# Binder design against a phytanoyl-CoA dioxygenase family protein

The target is a bacterial phytanoyl-CoA dioxygenase family protein.

Target sequence: MPKNLDYKKIMTDLDEVGFHIIPSVIPEEKADEARGILEQLLKEEATEQSLAAKTQRVGRIAVKHPIFLELMSHPTIVALWRKYLGDDMVCSTWSGNTVYPGADSFGWHSDYPYWSVQPPWPPGRLAGQTIWLLNDLTEENGATAMLPQSHLKGEPPPPELKSQWIDGGKILTGKRGSAIVMHGACWHTARPNQTDEIRSVLLGMYMRPWFIPQEDMRGQLAELENPSDLVRHLMCANQRTPSNVGAN

Starting minibinder sequence: MRKFRSKEEMVEYYREKLEELIEEYGLEGPDRAWIEHIYKVNEKFAKENDSLAKVEKFVRFQNNLLGLD

Folding the sequences together gives this model.
């Protein structure tokens, strides 16, 4: 557990660079435990499509094992996103993301909600991504690359640039148990996994509460027994009900 | 699904819904600027396109992230 975490430095980096690496948010042993549970889910949920793509997303993880609920509500990560996005921020998605040996889904992009709105985007802190490292990330095993300051461009990557390396891109490496936090508008891409080992991360997107979450968080919340007030909030219990749902 | 008689009626309807969202959440600063941006984008597209159906498709896509019909 990091002591004396400098939230001001992290928030400055999110604003000025677009991302920050927080080492040792959880012990390596906790990352190993989460990885083992996720790998069992990968086996149970694999499809013809995921095997052919050599990548696999495991959604709805908040209701699939208590360890993922614990990490979604991790006090360090929650404190950061409350300071950066506001005390009323909520979770938009919570998933495992795994790349198998030989996977290559290279493509620069920005995240939700930015991709849903026509540019030029106004400035703002609408959403932030948390990438939990369940494996050590190296230049060879599919570490994410991010383009510094790209969140300030006010637009998504142009189509002609999406499939090629952009000069100045940074490959984000680190020890398992670390978390990478990223501004939602930041341009980033998967990189090929050139190793013989699978590589897993957890992806936790947090956002301003006036957007619709990407996952049906409220539906997932209904499956939990005795969730804390914090969990209820993060899973959108306190958001307005969309006016277009059930309209007659 | 709500039906509109004109693109002007549609743009005004969604302007009112966006204002209600601002009021409900007390949106200020950057949050408010984002809502105002969405309105400007909707208005611009409606001015540039004569087809109600095309404008409706565009506006609903832009507003979908907010849960507006």
């Amino acid at each position: 557990m990091p002591k004396n975490l400098d939230y001001k430095k992290i928030m400055t980096d999110l604003d000025e660079v677009g991302f920050h690496i927080i080492p040792s948010v959880i012990p390596e042993e906790k990352a190993d435990e989460a990885r083992g549970i996720l790998e069992q889910l990968l086996k149970e949920e694999a499809t013809e499509q995921s095997l052919a793509a050599k990548t696999q997303r495991v959604g709805r993880i908040a209701v699939k094992h208590p360890i993922f609920l614990e990490l979604m509500s991790h006090p360090t990560i929650v404190a950061l996103w409350r300071k950066y996005l506001g005390d009323d921020m909520v979770c938009s998605t919570w998933s495992g993301n795994t790349v198998y040996p030989g996977a290559d889904s290279f493509g620069w992009h920005s995240d939700y909600p930015y991709w849903s709105v026509q540019p030029p985007w106004p400035p703002g802190r609408l959403a932030g991504q948390t990438i939990w490292l369940l494996n050590d990330l190296t230049e060879e095993n599919g570490a994410t690359a991010m383009l510094p300051q790209s969140h300030l461009k006010g637009e998504p990557p142009p189509p002609e640039l999406k499939s090629q390396w952009i000069d100045g891109g940074k490959i984000l490496t680190g020890k398992r148990g670390s978390a990478i936090v990223m501004h939602g508008a930041c341009w980033h891409t998967a990189r090929p996994n050139q190793t013989d080992e699978i590589r897993s991360v957890l992806l936790g997107m947090y956002m301003r509460p006036w957007f619709i979450p990407q996952e049906d968080m409220r539906g997932q919340l209904a499956e939990l027994e005795n969730p804390s007030d914090l969990v209820r909030h993060l899973m959108c219990a306190n958001q307005r009900t969309p006016s277009n749902v059930g309209a007659n | 699904m709500r039906k509109f008689r004109s693109k002007e009626e549609m743009v005004e309807y969604y302007r009112e819904k966006l204002e209600e969202l601002i009021e409900e959440y007390g949106l200020e600063g950057p949050d408010r600027a984002w809502i105002e941006h969405i309105y400007k984008v909707n208005e611009k597209f409606a001015k540039e396109n004569d087809s109600l159906a095309k404008v409706e498709k565009f506006v609903r896509f832009q507003n979908n992230l907010l849960g507006l019909d």

Every structure and outcome below is a computational prediction, with no experimental check.

## Round 1

If the starting binder is given Tyr14Leu + Phe58Lys + Asn63His, it will likely bind the target better. Only position 58, in helix 3, makes steady contact. Phenylalanine there rests against target Gln118, while lysine keeps that contact and adds a hydrogen bond, a plausible gain beside a polar amide. Contacts elsewhere shift too, with binder Trp34 reaching target Gly124, so no single edit can take the credit. All three carry forward, and this best design so far becomes the parent sequence.

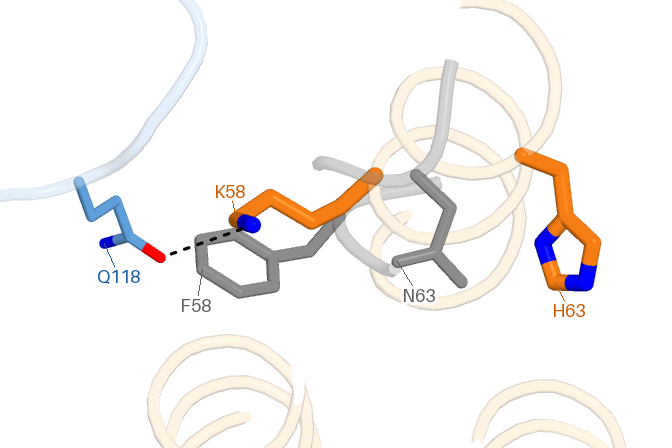
Phe58Lys and Asn63His, with old side chains in gray, new ones in orange and target Gln118 in blue. In every panel, a dashed line is a polar contact in that particular model; the discussion ignores those that don't recur across predictions.

## Round 2

The predicted effect of Tyr39Leu + Lys44Glu + Val59Leu on binding, judged against the parent sequence, is neutral. Positions 39 and 44 in helix 2 and position 59 in helix 3 have no steady target contact before or after, which probably explains why even a charge reversal is tolerated. The parent sequence stays as it is.

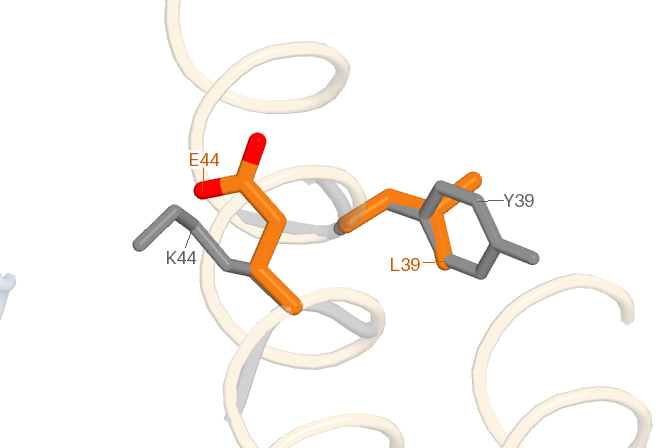
Tyr39Leu and Lys44Glu, with no target residue close enough to draw.

## Round 3

Swapped into the parent sequence, Tyr25Phe + Leu27Val + Asn64Leu is predicted to impair binding. In helix 1, Phe25 still lies against target Pro209 and Trp210, but lacks the hydroxyl that bonded to the backbone of target Pro209 and Arg240. In the following loop, the shorter Val27 loses leucine's contact with Trp210. Position 64 only grazes target Ile212 either way. The losses at 25 and 27 could both contribute, and the edits are dropped.

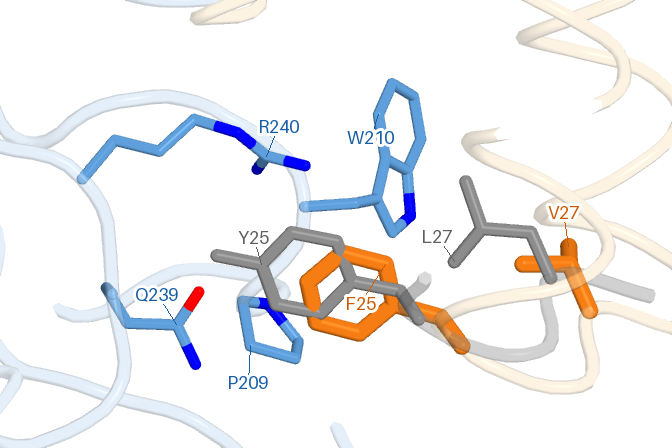
Tyr25Phe and Leu27Val with target Pro209, Trp210, Gln239 and Arg240.

## Round 4

With Lys44Glu + Gly67Gln, the binder is expected to bind more tightly. Gly67, in the binder's C-terminal tail, offers only a backbone hydrogen bond to target Arg240. Glutamine settles against target Trp210, Ile212 and Gln239, bonds to the Arg240 backbone, and pairs its own backbone with that of Trp210.

Position 44 still has no steady contact, so Gln67 is the likelier cause. Binder Tyr25 loses its hydrogen bonds here too, suggesting that they are dispensable. Both edits enter the parent sequence.

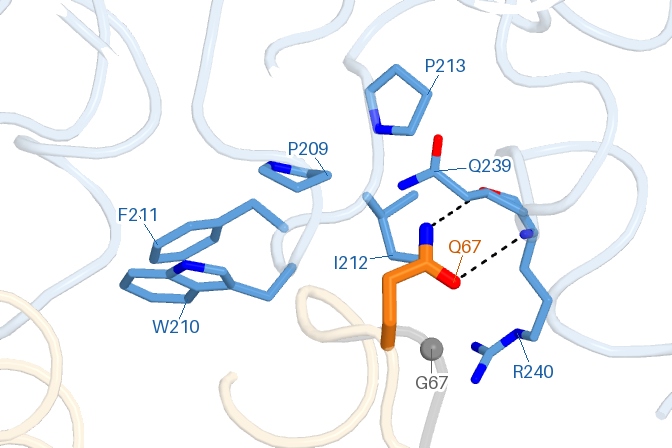
Gly67Gln with target Pro209 through Pro213, Gln239 and Arg240.

## Round 5

Due to Ala33Leu + Phe61Asp + Leu68Phe, the modelled interaction is severely undermined. Phe61 in helix 3 leans on target Ser116, and aspartate loses that contact, while positions 33 and 68 only brush the target in either form. Replacing a large ring with a short, charged side chain may cost both packing and helix stability, though that edit is not tested alone. None is kept.

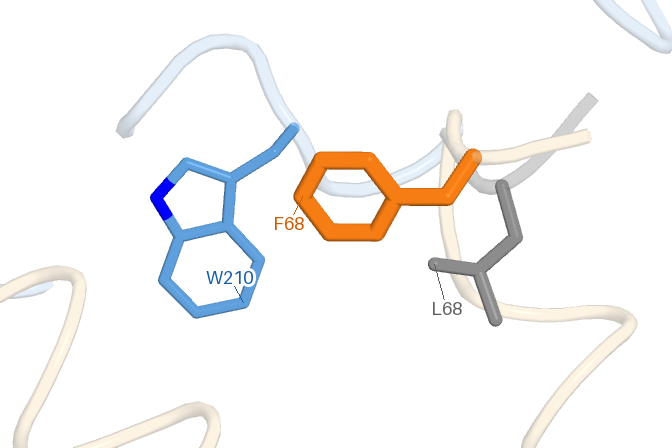
Leu68Phe with target Trp210.

## Round 6

Put simply, Leu27Ala + Val41Ile is predicted to make this binder stick far less tightly. Position 41 in helix 2 touches target Gln118 with either side chain, but alanine in the loop is too short to reach target Trp210. Binder Trp34 also loses target Gly124, and binder Leu65 loses target Tyr112. Alongside round 3, this suggests that trimming Leu27 is costly, even though other binder residues gain contacts with Trp210. The parent sequence stands.

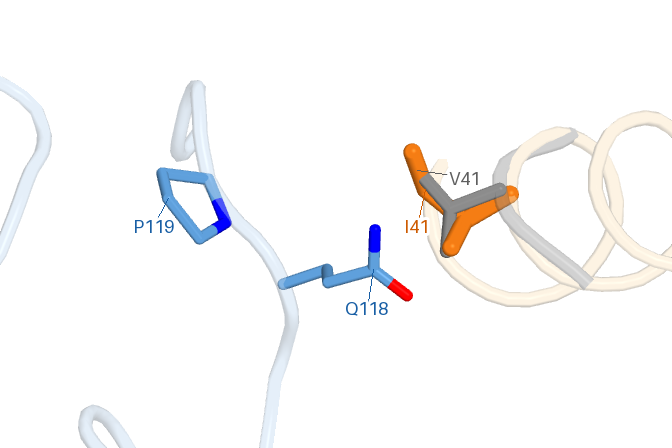
Val41Ile with target Gln118 and Pro119.

## Round 7

Given His37Leu + Asp69Asn, the binder is predicted to bind much worse, and it adopts a different pose. His37 in helix 2 hydrogen-bonds to the backbone of target Gln118 and Pro120. Leucine touches target Val117 and Pro122 but has no polar group to make those bonds. At the binder's C-terminus, Asn69 gives up a salt bridge to target Arg240 and meets target Asn97, His109 and His188 instead. Either lost anchor could explain the move, and both edits are discarded.

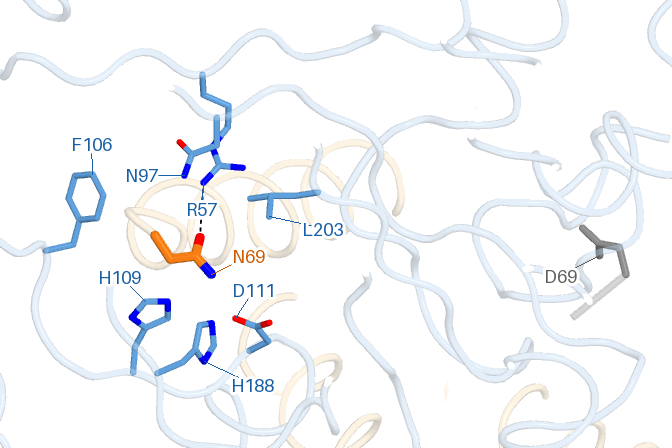
Asp69Asn, with the old binder laid onto the new pose, among target residues including Asn97, His109 and His188.

## Round 8

The computed effect of Leu27Met + Tyr39Leu, relative to the parent sequence, is a reduction in binding. Met27 still reaches target Trp210, and position 39 stays off the interface, but binder Gln67 loses its hold on target Trp210 and Gln239. Since Tyr39Leu appears harmless in round 2, methionine is the likelier cause: leucine's branched shape may fit here better than a flexible chain. Neither edit is kept.

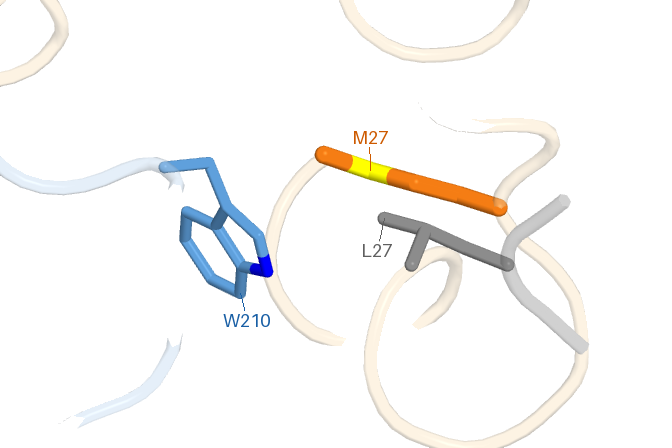
Leu27Met with target Trp210.

## Round 9

Introduced into the parent sequence, Asn42Phe + Lys47Glu sharply impairs predicted binding. Neither helix 2 position has steady target contact before or after, so the contacts do not explain the result. An effect on the binder's own fold or charge is possible. The edits are dropped.

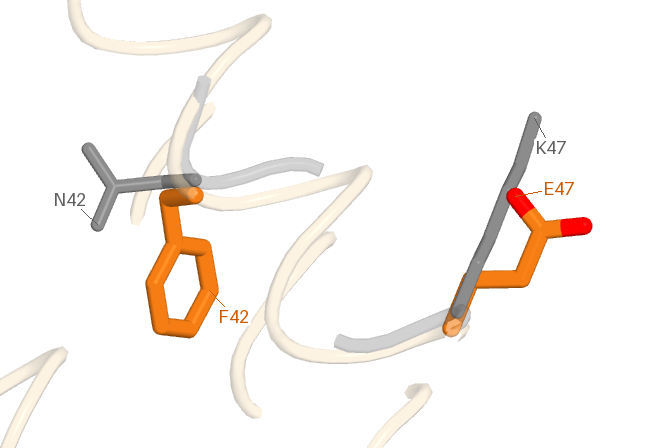
Asn42Phe and Lys47Glu, with no target residue near enough to show.

## Round 10

With Tyr39Leu + Gln67Gly, the binder is expected to bind less tightly. Going back to glycine strips the tail position of its contacts with target Trp210, Ile212 and Gln239, leaving a backbone hydrogen bond to Arg240. Binder Leu21 and Tyr25 recover some earlier contacts, apparently without making up the loss. Glu44 is still present, which strengthens the case that Gln67 drives the gain in round 4. The parent sequence is unchanged.

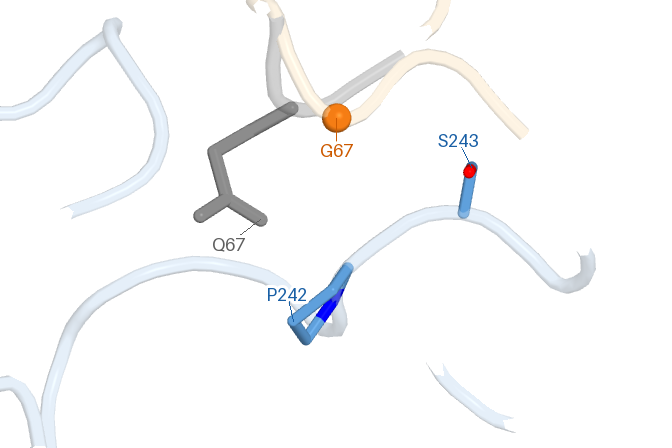
Gln67Gly with target Pro242 and Ser243, the old binder laid onto the new pose.

## Round 11

Due to His37Phe + Leu65Tyr, the predicted interaction is greatly weakened, and the binder sits differently. Phe37 finds a broad nonpolar surface including target Tyr114, Trp121 and Phe211, but cannot make histidine's hydrogen bonds. In helix 3, Leu65 touches target Tyr112 and pairs backbones with target Ile212, whereas Tyr65 has no steady contact. New hydrophobic packing seems a poor substitute for these specific contacts. Both edits are rejected.

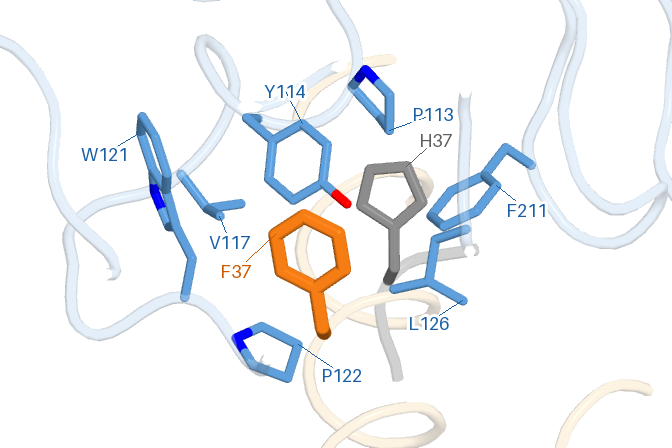
His37Phe, with the old binder laid onto the new pose, among target residues including Tyr114, Trp121 and Phe211.

## Round 12

In short, His37Leu + Phe61Met + Gln62Tyr is predicted to make the binder stick much less tightly. The pose changes, and Leu37 again touches target Val117 and Pro122 without hydrogen bonds. In helix 3, Met61 loses target Ser116, while Tyr62 picks up target Trp115. His37Leu now accompanies a changed pose with two different sets of edits, suggesting that histidine helps hold the binder in register. Nothing carries forward.

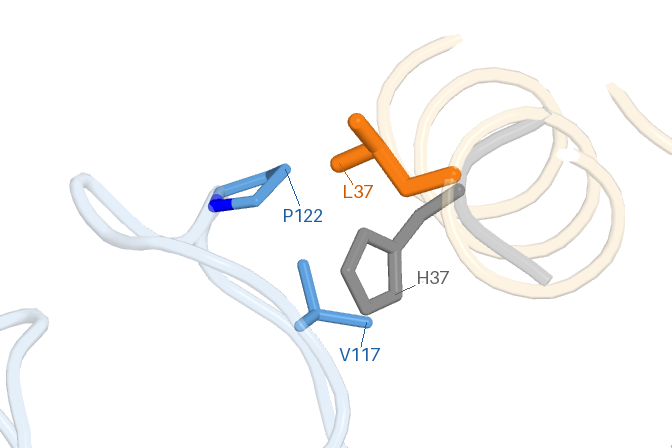
His37Leu with target Val117 and Pro122, the old binder laid onto the new pose.

## Round 13

If the binder is given His37Ile + Lys58Ile + Gln67Tyr, it will likely bind far worse. It cannot be placed reliably on the target, so its new contacts are unknown. Lys58 only skims target Gln118 in the current parent sequence, whereas binder His37 and Gln67 each supply hydrogen bonds and packing. Replacing both of those at once is the more plausible cause. The parent sequence is retained.

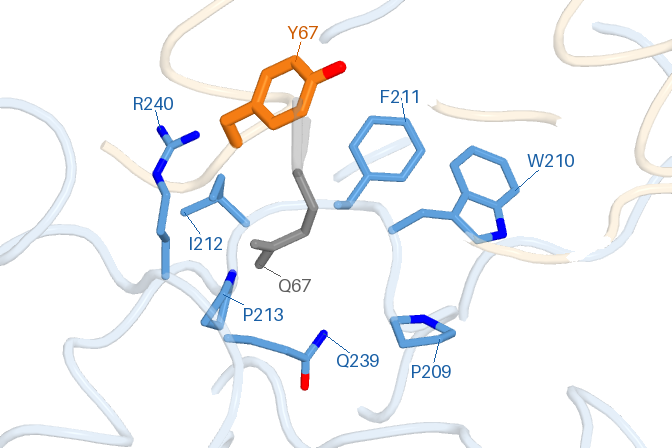
Gln67Tyr, with the variant laid onto the earlier design's pose, beside target Pro209 through Pro213, Gln239 and Arg240.

## Round 14

The expected effect of Leu21Ile + Gln62Thr + Leu66Tyr, judged against the parent sequence, is a large reduction in binding. Ile21 in helix 1 keeps its contact with target Trp210, and Thr62 loses only glancing contacts. In the tail, Leu66 touches target Trp210 and Phe211, but tyrosine keeps only Phe211. Binder Trp34 also comes away from target Trp210 and Gly124. The bulkier Tyr66 may disturb the cluster around Trp210, although the other edits add beta-branched residues, which suit helices less well. All are dropped.

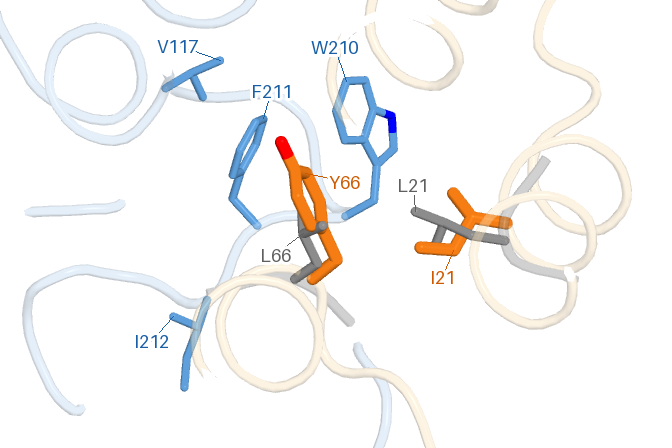
Leu66Tyr and Leu21Ile with target Val117, Trp210, Phe211 and Ile212.

## Round 15

Swapped into the parent sequence, Asp31Asn + Ile38Tyr is predicted to impair binding severely, and no trustworthy pose emerges. Both positions are in helix 2, where Asp31 forms a salt bridge with target Arg208 and Ile38 sits against target Val117. Neutral asparagine cannot keep the charge pairing, and tyrosine may be too large for isoleucine's place. The two effects cannot be separated, and neither edit is kept.

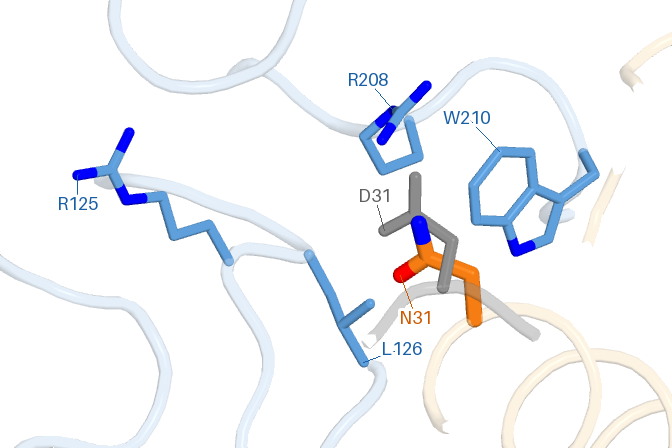
Asp31Asn with target Arg125, Leu126, Arg208 and Trp210.

## Round 16

With Pro30Glu + Lys58Phe + Gln67Gly, the binder is expected to bind far less tightly. Glu30, early in helix 2, gains contact with target Pro123 and Gly124, and Phe58 rests on target Gln118, but Gly67 hardly reaches the target. Losing Gln67 probably contributes, as in round 10. The larger drop here suggests that the other edits add a cost despite their new contacts. These edits are not kept.

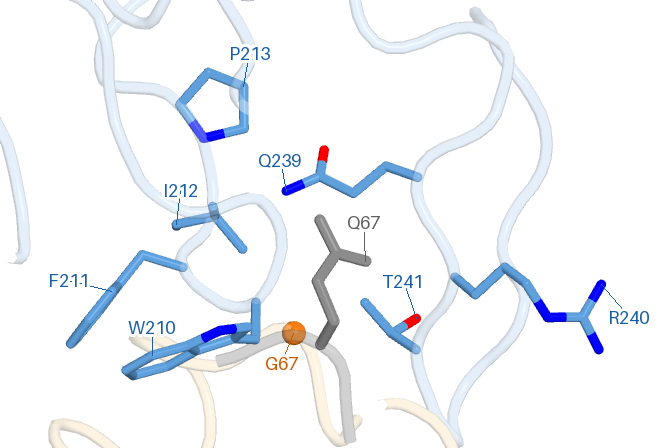
Gln67Gly with target Trp210 through Pro213 and Gln239 through Thr241.

## What this target wants from a binder

The best design comes from round 4 and carries Tyr14Leu + Lys44Glu + Phe58Lys + Asn63His + Gly67Gln. It is predicted to bind far better than the start, with a confidently modelled interface.

Final sequence: MRKFRSKEEMVEYLREKLEELIEEYGLEGPDRAWIEHIYKVNEEFAKENDSLAKVEKKVRFQHNLLQLD

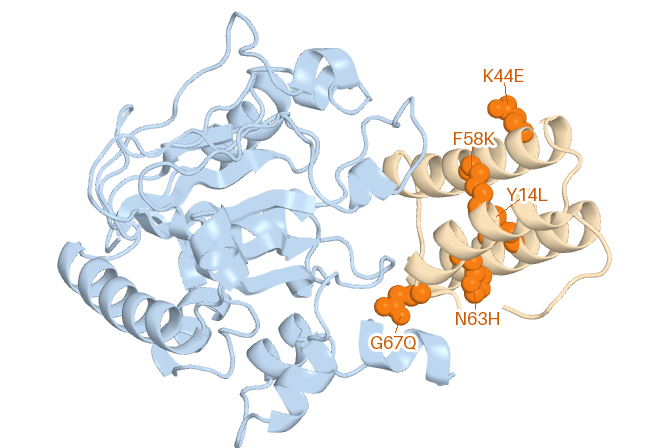
The whole final complex, with the target in pale blue, the binder in pale orange and side chains that differ from the start as orange spheres.

The predictions favor a close hydrophobic fit around target Trp210, supplied by binder Leu21, Tyr25, Leu27, Trp34, Ile35 and Leu66. The large ring of Trp34 also reaches target Tyr114, Val117, Trp121, Pro122 and Leu126, although it is never edited. Binder Ile38, Val41, Phe61 and Leu65 extend the nonpolar face across target Val117, Gln118, Ser116 and Tyr112, respectively.

Because the site is mostly loops, it also offers backbone for hydrogen bonding. The favored binder uses histidine at 37 and glutamine at 67, side chains that can both pack and bond. Its acidic Asp31 and Asp69 pair with target Arg208 and Arg240.

The predictions argue against hydrophobic replacements for binder His37, shorter or more flexible residues at 27, and glycine at 67. With less evidence, they also disfavor tyrosine at 38, 65 or 66, replacing Phe61, and neutralizing either aspartate. Every round combines edits, so the preferences that recur across rounds deserve the most weight.